# Exploring a nanobody interface with a SUMO1-like protein

The target is small ubiquitin-related modifier 1-like, from Pentapetalae.

Target sequence: MSASGERGNQEEEKPVANQGLYIELNVNDQWGNKVYFKMKRTGQLGTLLNAYCDRQSVDIKTIVFLFDGRLLRAHLTPDELDMKDGDAIDAMLQQIGGGFQFL

Starting nanobody, numbered sequentially along the chain: QVQLVESGGGSVQAGGSLRLSCAASGYTSSLEIMGWFRQAPGKEREGVAALRTYNGNTYYADSVKGRFTVSLDNAKNTVYLQMNSLKPEDTALYYCAASSAYALDILNRDYMDYWGQGTQVTVSA

Predicted complex (target, then binder):
């Protein structure tokens, strides 16, 4: 299979990689930066959220995560939310107290 | 695109050592994982050792812990596998692999986006 050594240029439309067990998701911040994650469809999304915050060196308490405009709950799984390969989670800096960023 | 080129394979007697190198080129700044997998004849490709590029943390298959060490030279975009105390069962085609996604199980071959062509390691009794 051409998984070895080559991701297609136009997308690697074959991101088909292991559709049955694994899913590729991205986390987008407010500035357009993306981090791609691969996880099991049955894994709790909290693990991904914690990994994102560790990777970006941010405190998870300062970030609100959204999927489809709704607050993403850490105990849910991609399967429970019917997520598909390439779906995005939005990471938004939490706003507190008017003009102060407090933390 | 990322290209991976392995070197350093060869034949050695049991108890010996070898060091594999894998030079990465292309869009290497996007890589989150680099590591090594191996495939013995008639067996499935299995994870051996890998690291996360952003913090250097390393992970090893149980069968090689204490004997193999994976490391990264960021300046050269080159990942190494130091293999000590080699055994005949370490004989395999060794592949460098990398992914641009953060994967929770970094020794899982299904998470890798890029693969080298492999370099043969043969350990005689």
């Amino acid at each position: 299979m051409s998984a070895s050594g080559e991701r297609g240029n136009q997308e690697e439309e074959k991101p088909v990689a292991n559709q049955g067990l694994y899913i590729e998701l991205n986390v987008n911040d407010q500035w357009g930066n993306k981090v791609y994650f691969k996880m099991k469809r049955t894994g709790q999304l909290g693990t991904l959220l914690n990994a994102y915050c560790d990777r970006q060196s941010v405190d998870i308490k300062t970030i609100v995560f959204l999927f489809d405009g709704r607050l993403l709950r850490a105990h849910l799984t991609p399967d429970e939310l019917d997520m598909k390969d390439g779906d995005a989670i939005d990471a938004m800096l939490q706003q507190i107290g008017g003009g102060f960023q407090f933390l | 695109q990322v290209q991976l080129v392995e070197s350093g394979g060869g034949s050695v007697q049991a108890g010996g050592s070898l060091r594999l190198s894998c030079a990465a080129s292309g869009y290497t700044s996007s890589l989150e994982i680099m590591g090594w997998f191996r495939q013995a004849p008639g067996k499935e490709r299995e994870g051996v050792a890998a690291l996360r590029t952003y913090n250097g943390n390393t992970y090893y298959a149980d069968s090689v812990k204490g004997r193999f060490t994976v490391s990264l030279d960021n300046a050269k975009n080159t990942v190494y596998l130091q293999m000590n105390s080699l055994k005949p069962e370490d004989t395999a085609l060794y592949y460098c692999a990398a992914s641009s996604a953060y994967a929770l199980d970094i020794l899982n071959r299904d998470y890798m986006d890029y693969w080298g062509q492999g370099t043969q390691v043969t350990v005689s009794a």

All structures here are computer models, and the binding outcomes drawn from them are predictions, not measurements.

## 1. Ala103Leu

The starting nanobody, our first template, has no reliable pose, so its CDR3 residue Ala103 has no assignable contacts. What does Ala103Leu do?

Prediction: The mutation is tolerated, with no clear change. The pose remains uncertain, and the template stays.

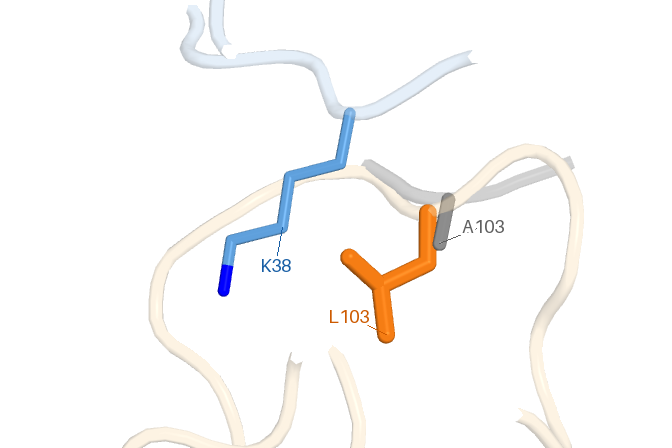
Ala103Leu near target Lys38, with the old side chain gray, the new one orange and target residues blue. Throughout, dashed lines are the polar contacts of just the one model drawn; the discussion ignores those that don't recur across predictions.

## 2. Tyr111Val

Tyr111, also in CDR3, likewise has no dependable contacts. How does the smaller Tyr111Val fare?

Prediction: This mutation is strongly advantageous and gives the new template. A credible pose appears, with Val111 resting against target Tyr22 and Lys38 and making a backbone hydrogen bond to Lys38. The tyrosine may have been too bulky for this arrangement.

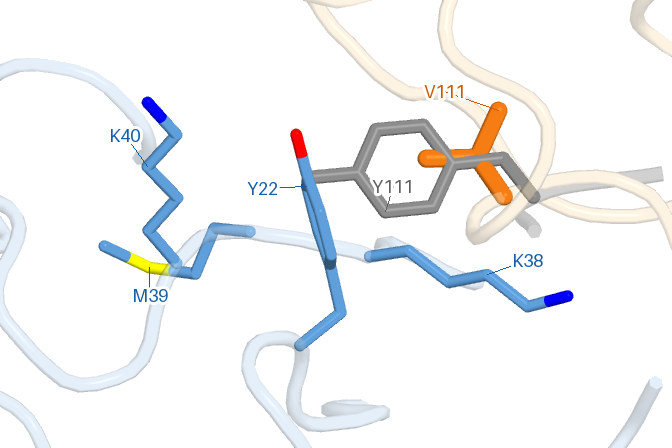
Tyr111Val with target Tyr22, Lys38, Met39 and Lys40.

## 3. Tyr54Asp + Ala101Leu

Binder Tyr54, in CDR2, leans on target Arg55, while CDR3's Ala101 lies against target Tyr36, Phe37 and Lys38. What follows from Tyr54Asp + Ala101Leu?

Prediction: The pair is severely damaging and is dropped. No reliable pose survives. The new aspartate might be repelled by the target's own Asp54, but either mutation could be responsible.

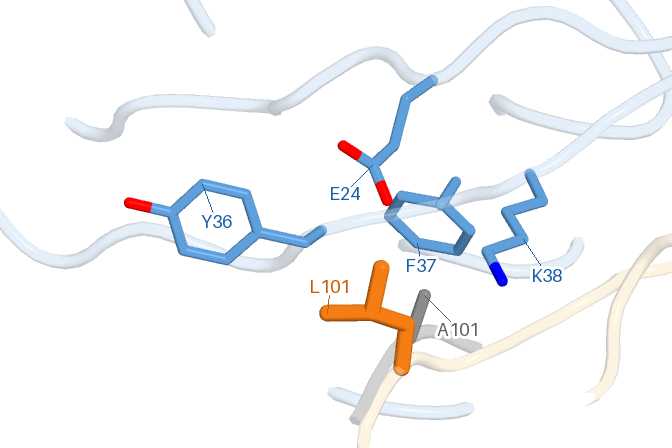
Ala101Leu with target Glu24, Tyr36, Phe37 and Lys38.

## 4. Ala101Phe

Binder Ala101 offers only a methyl group to the target strand carrying Tyr36, Phe37 and Lys38. What happens with Ala101Phe?

Prediction: The ring is advantageous and joins the template. Phe101 keeps those contacts and reaches target Glu24. Broader coverage of the strands probably outweighs the loss of binder Val111's backbone hydrogen bond and binder Asp113's salt bridge, both to target Lys38.

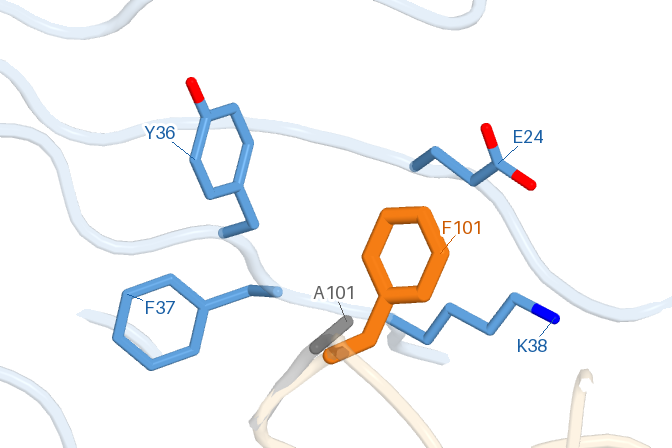
Ala101Phe with target Glu24, Tyr36, Phe37 and Lys38.

## 5. Ala103Leu

Binder Ala103 now grazes target Lys38. How does Ala103Leu behave in this setting?

Prediction: It is damaging, so alanine stays. Leu103 presses against Lys38, and the bonds from binder Val111 and Asp113 to that lysine return, but binder Asp105 loses its hydrogen bond to target Tyr22. The larger side chain may force a less favorable loop shape despite the added contacts.

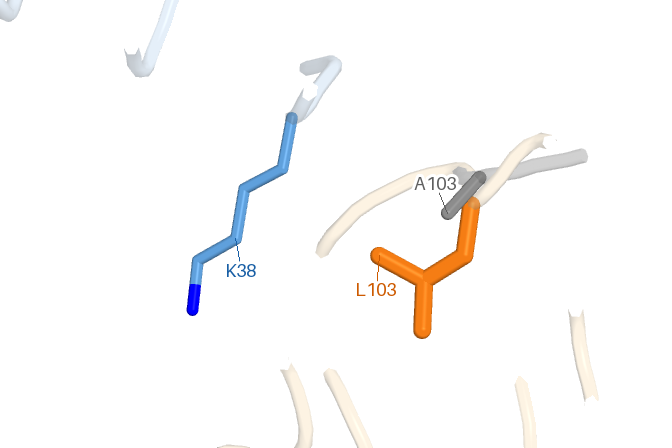
Ala103Leu beside target Lys38, with the old binder laid onto the new pose.

## 6. Tyr102Gln + Asn108Ile

Binder Tyr102 pairs backbone to backbone with target Tyr36 and Lys38 and contacts Phe37, Ala51 and Arg55. Binder Asn108 hydrogen-bonds to target Tyr22. What comes of Tyr102Gln + Asn108Ile in CDR3?

Prediction: Together they are advantageous, and both enter the template. Gln102 keeps the backbone pairing and the Phe37 contact but leaves the helix residues Ala51 and Arg55. Ile108 lies against Tyr22, plausibly a good nonpolar match for the ring. Binder Val111 regains its backbone bond to Lys38, while binder Asp105 loses its bond to Tyr22. Neither mutation can be credited alone.

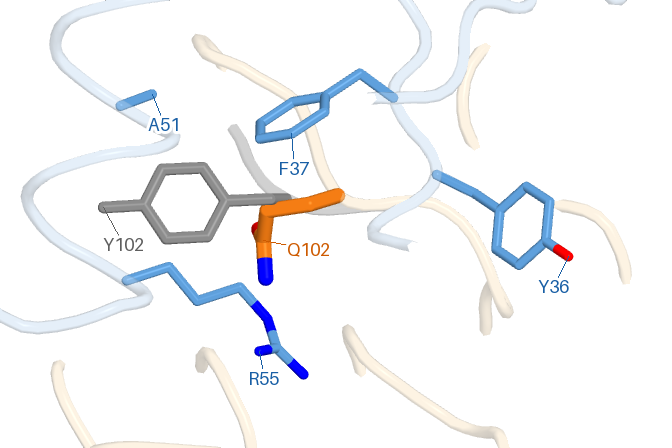
Tyr102Gln with target Tyr36, Phe37, Ala51 and Arg55.

## 7. Ala103Leu

In the updated template, binder Ala103 brushes target Phe37 and Lys38. What is the effect of Ala103Leu here?

Prediction: The mutation is heavily damaging and is discarded. Leu103 contacts Lys38, and binder Leu104 gains backbone pairing with that lysine and contacts with target Met39 and Leu48. However, binder Asp110 loses its Tyr22 contact and its backbone bond to Lys38. Extra bulk seems to rearrange the loop, gaining in one place at greater cost in another.

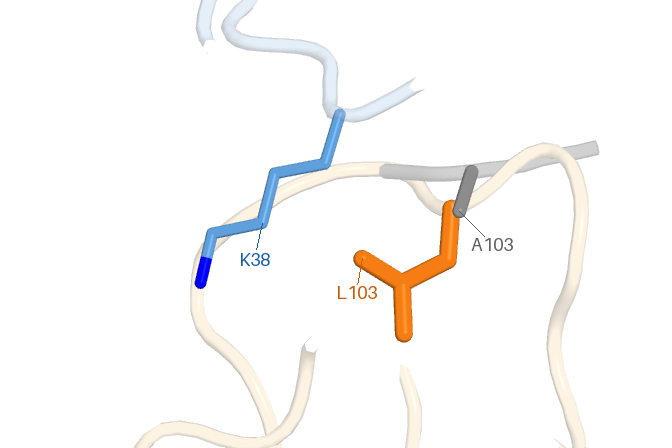
Ala103Leu beside target Lys38.

## 8. Glu32Ala + Phe101Ser

Binder Glu32, in CDR1, forms a salt bridge with target Arg55, and binder Phe101 covers target Glu24, Tyr36, Phe37 and Lys38. Where does Glu32Ala + Phe101Ser lead?

Prediction: The pair is strongly damaging, and the template stands. Ala32 makes no lasting contact. Ser101 hydrogen-bonds to Glu24 and still touches Tyr36 and Lys38, but not Phe37. The pose shifts, with binder Val111 settling against Lys38 and binder Asp110 losing its backbone bond there. Removing the charge pair or the ring could each explain the decline.

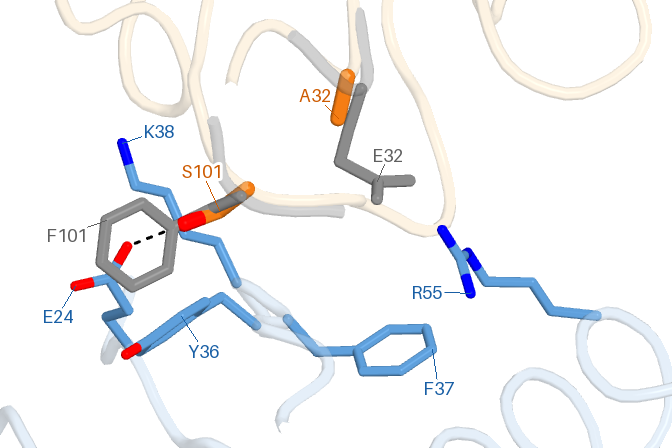
Glu32Ala + Phe101Ser with target Glu24, Tyr36, Phe37, Lys38 and Arg55.

## 9. Tyr54Met + Ala103Val

Binder Tyr54 hydrogen-bonds to target Asp54 and rests on Arg55, while binder Ala103 skims target Phe37 and Lys38. How does Tyr54Met + Ala103Val compare?

Prediction: This design is set aside, as the mutations are severely damaging. Met54 keeps the Arg55 contact without the hydrogen bond, and Val103 meets Lys38. Binder Gln102 reaches Arg55, but binder Ile108 leaves Tyr22 and binder Asp110 loses its backbone bond to Lys38. The missing hydroxyl, crowding at 103, or both may be to blame.

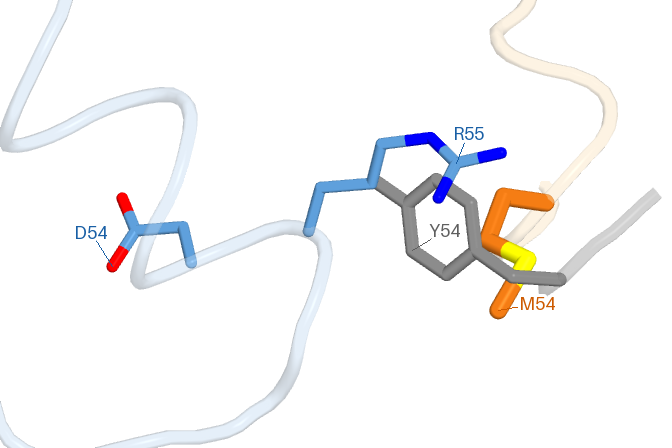
Tyr54Met with target Asp54 and Arg55.

## 10. Asp110Ile

Binder Asp110, in CDR3, touches target Tyr22 and makes a backbone hydrogen bond to Lys38. What does the nonpolar Asp110Ile bring?

Prediction: It is tolerated, with essentially no change, so Asp110 remains. The pose shifts, but Ile110 keeps both interactions and adds target Asn18. The backbone bond may matter more here than the charge.

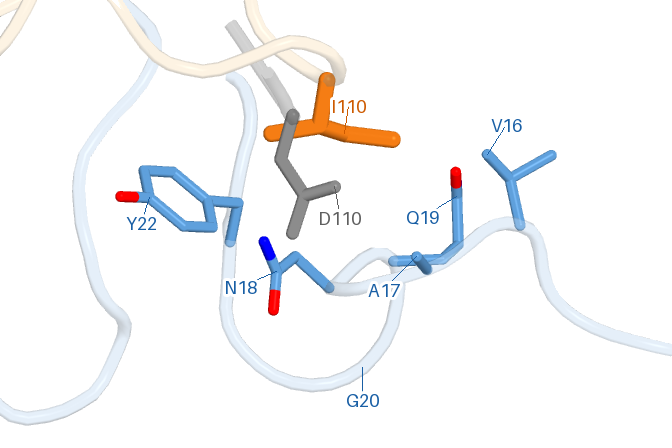
Asp110Ile with target Tyr22 and the stretch from Val16 to Gly20.

## 11. Asp113Glu

In the template, CDR3's Asp113 forms a salt bridge with target Lys38. What if Asp113Glu lengthens the side chain?

Prediction: The swap is tolerated, neither better nor worse, and is not kept. Glu113 finds no steady partner, the pose moves, and binder Val111 loses its backbone bond to Lys38. The contacts do not explain why this costs so little, though it suggests the salt bridge is dispensable.

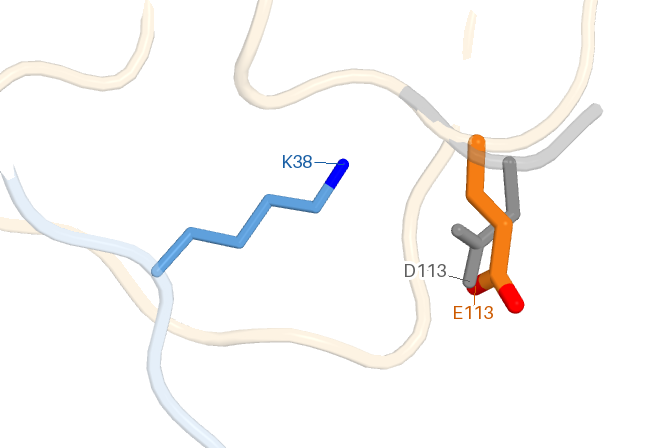
Asp113Glu beside target Lys38.

## 12. Ala103Tyr

Binder Ala103 makes only glancing contact with target Phe37 and Lys38. How does an aromatic ring fare in Ala103Tyr?

Prediction: The mutation is severely damaging, and the template is retained. The design has no dependable pose. As with leucine, the likely difficulty is too little room for a larger side chain.

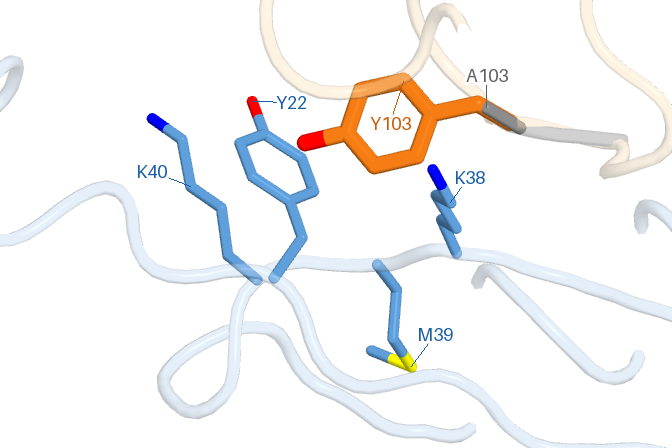
Ala103Tyr with target Tyr22, Lys38, Met39 and Lys40, the variant laid onto the earlier design's pose.

## 13. Gln102Ile + Met112Phe

Binder Gln102 pairs with the backbone of target Tyr36 and Lys38 and touches Phe37, while CDR3's Met112 just reaches Lys38. What results from Gln102Ile + Met112Phe?

Prediction: The combination is damaging and goes no further. Ile102 keeps its predecessor's interactions and adds target Val35 and Arg55, while Phe112 has no stable contact. Binder Asp105 replaces binder Asp110 against Tyr22, forming a hydrogen bond, and binder Val111 trades its backbone bond to Lys38 for packing. This reshuffling may be the cost, but it cannot be traced to either mutation.

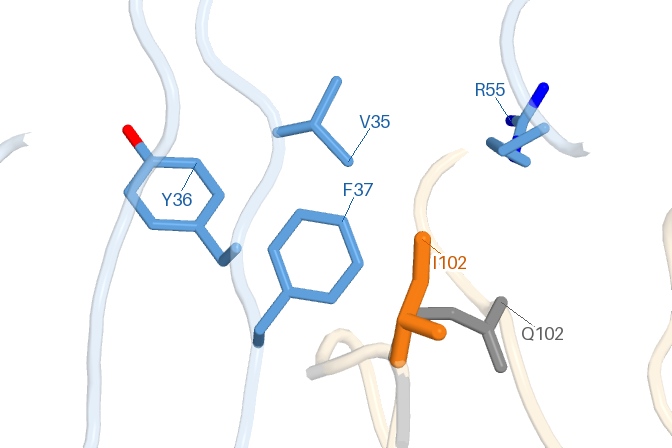
Gln102Ile with target Val35, Tyr36, Phe37 and Arg55.

## 14. Leu104Val

Binder Leu104, in CDR3, sits against Thr47 on the target's helix. What does shortening it with Leu104Val do?

Prediction: Valine is tolerated, leaving things about level, and Leu104 stays. Val104 still contacts Thr47, so a smaller aliphatic side chain appears sufficient.

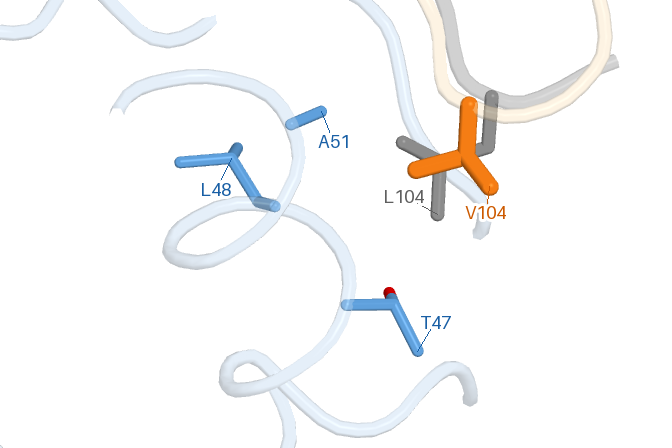
Leu104Val with target Thr47, Leu48 and Ala51.

## 15. Ala103Tyr + Asp110Asn

Binder Ala103 lightly touches target Phe37 and Lys38, and binder Asp110 contacts Tyr22 and makes a backbone bond to Lys38. How does Ala103Tyr + Asp110Asn turn out?

Prediction: The pair is heavily damaging and is not adopted. No trustworthy pose emerges. Ala103Tyr has this effect alone, so the result says little about Asn110 except that it offers no rescue.

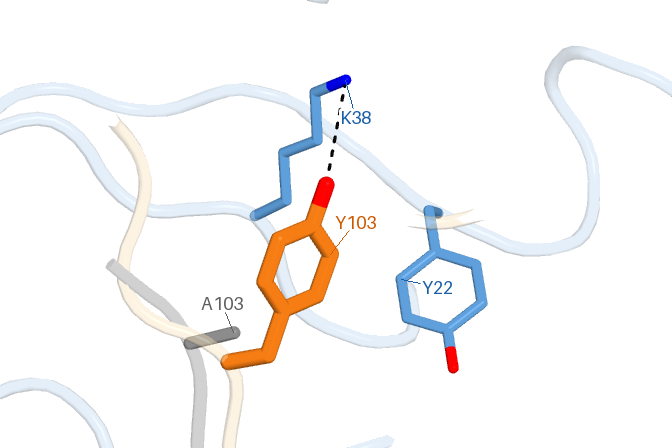
Ala103Tyr with target Tyr22 and Lys38.

## 16. Leu104Phe + Val111His

Binder Leu104 contacts target Thr47, and binder Val111 makes a backbone hydrogen bond to target Lys38. What happens with Leu104Phe + Val111His?

Prediction: These mutations are strongly damaging, leaving the template unchanged. The pose becomes unreliable. A ring at 111 recalls the starting tyrosine and may crowd the loop, but Phe104 could equally clash with the target's helix.

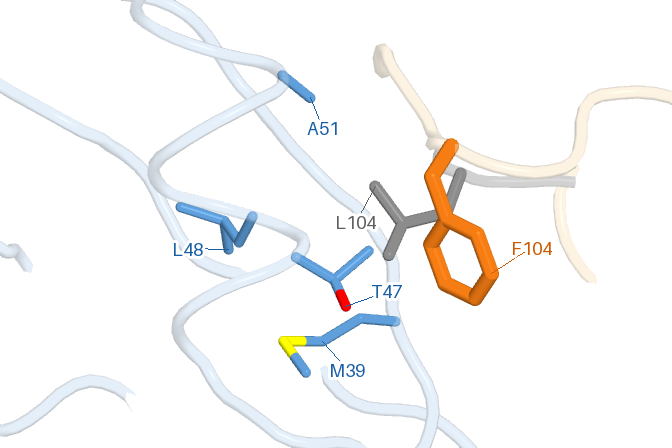
Leu104Phe with target Met39, Thr47, Leu48 and Ala51.

## What this target wants from a binder

The best design is design 6, carrying Ala101Phe + Tyr102Gln + Asn108Ile + Tyr111Val. It has a confidently modeled interface and is predicted to bind far better than the starting nanobody.

Final sequence: QVQLVESGGGSVQAGGSLRLSCAASGYTSSLEIMGWFRQAPGKEREGVAALRTYNGNTYYADSVKGRFTVSLDNAKNTVYLQMNSLKPEDTALYYCAASSFQALDILIRDVMDYWGQGTQVTVSA

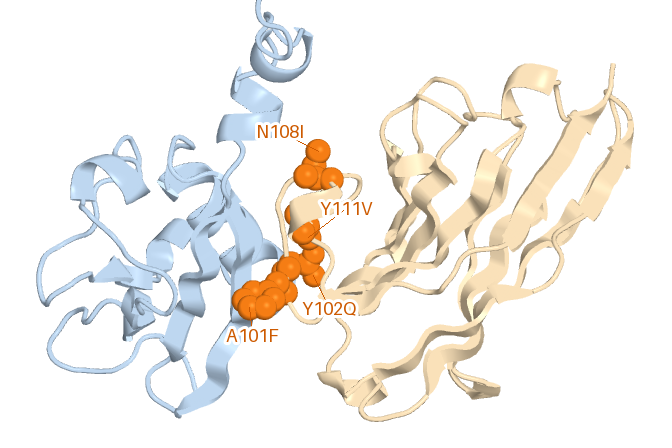
The whole final complex, with the target pale blue, the binder pale orange and side chains that differ from the start as orange spheres.

The predictions favor a CDR3 that runs along the target strand from Tyr36 to Lys38. Binder position 101 does better with phenylalanine than alanine, spreading across that strand to target Glu24. Position 102 supplies backbone pairing, which persists with tyrosine, glutamine or isoleucine. Glutamine there is favored together with isoleucine at 108, which meets target Tyr22. Positions 110 and 111 add backbone bonds to target Lys38, with compact valine much preferred to tyrosine at 111.

At the target's helix, the favored design keeps binder Glu32 opposite Arg55 and binder Tyr54 against Asp54 and Arg55, although neither is tested alone. Binder position 104 accepts leucine or valine against target Thr47. There is also latitude at binder 110, which takes isoleucine, and at 113, which takes glutamate even without the salt bridge.

The predictions weigh most clearly against enlarging binder Ala103: once a pose is established, every design that does so fares worse. Rings at 111 also look unfavorable. Added contacts are no guarantee of improvement when they disturb the loop's fit around target Tyr22 and Lys38.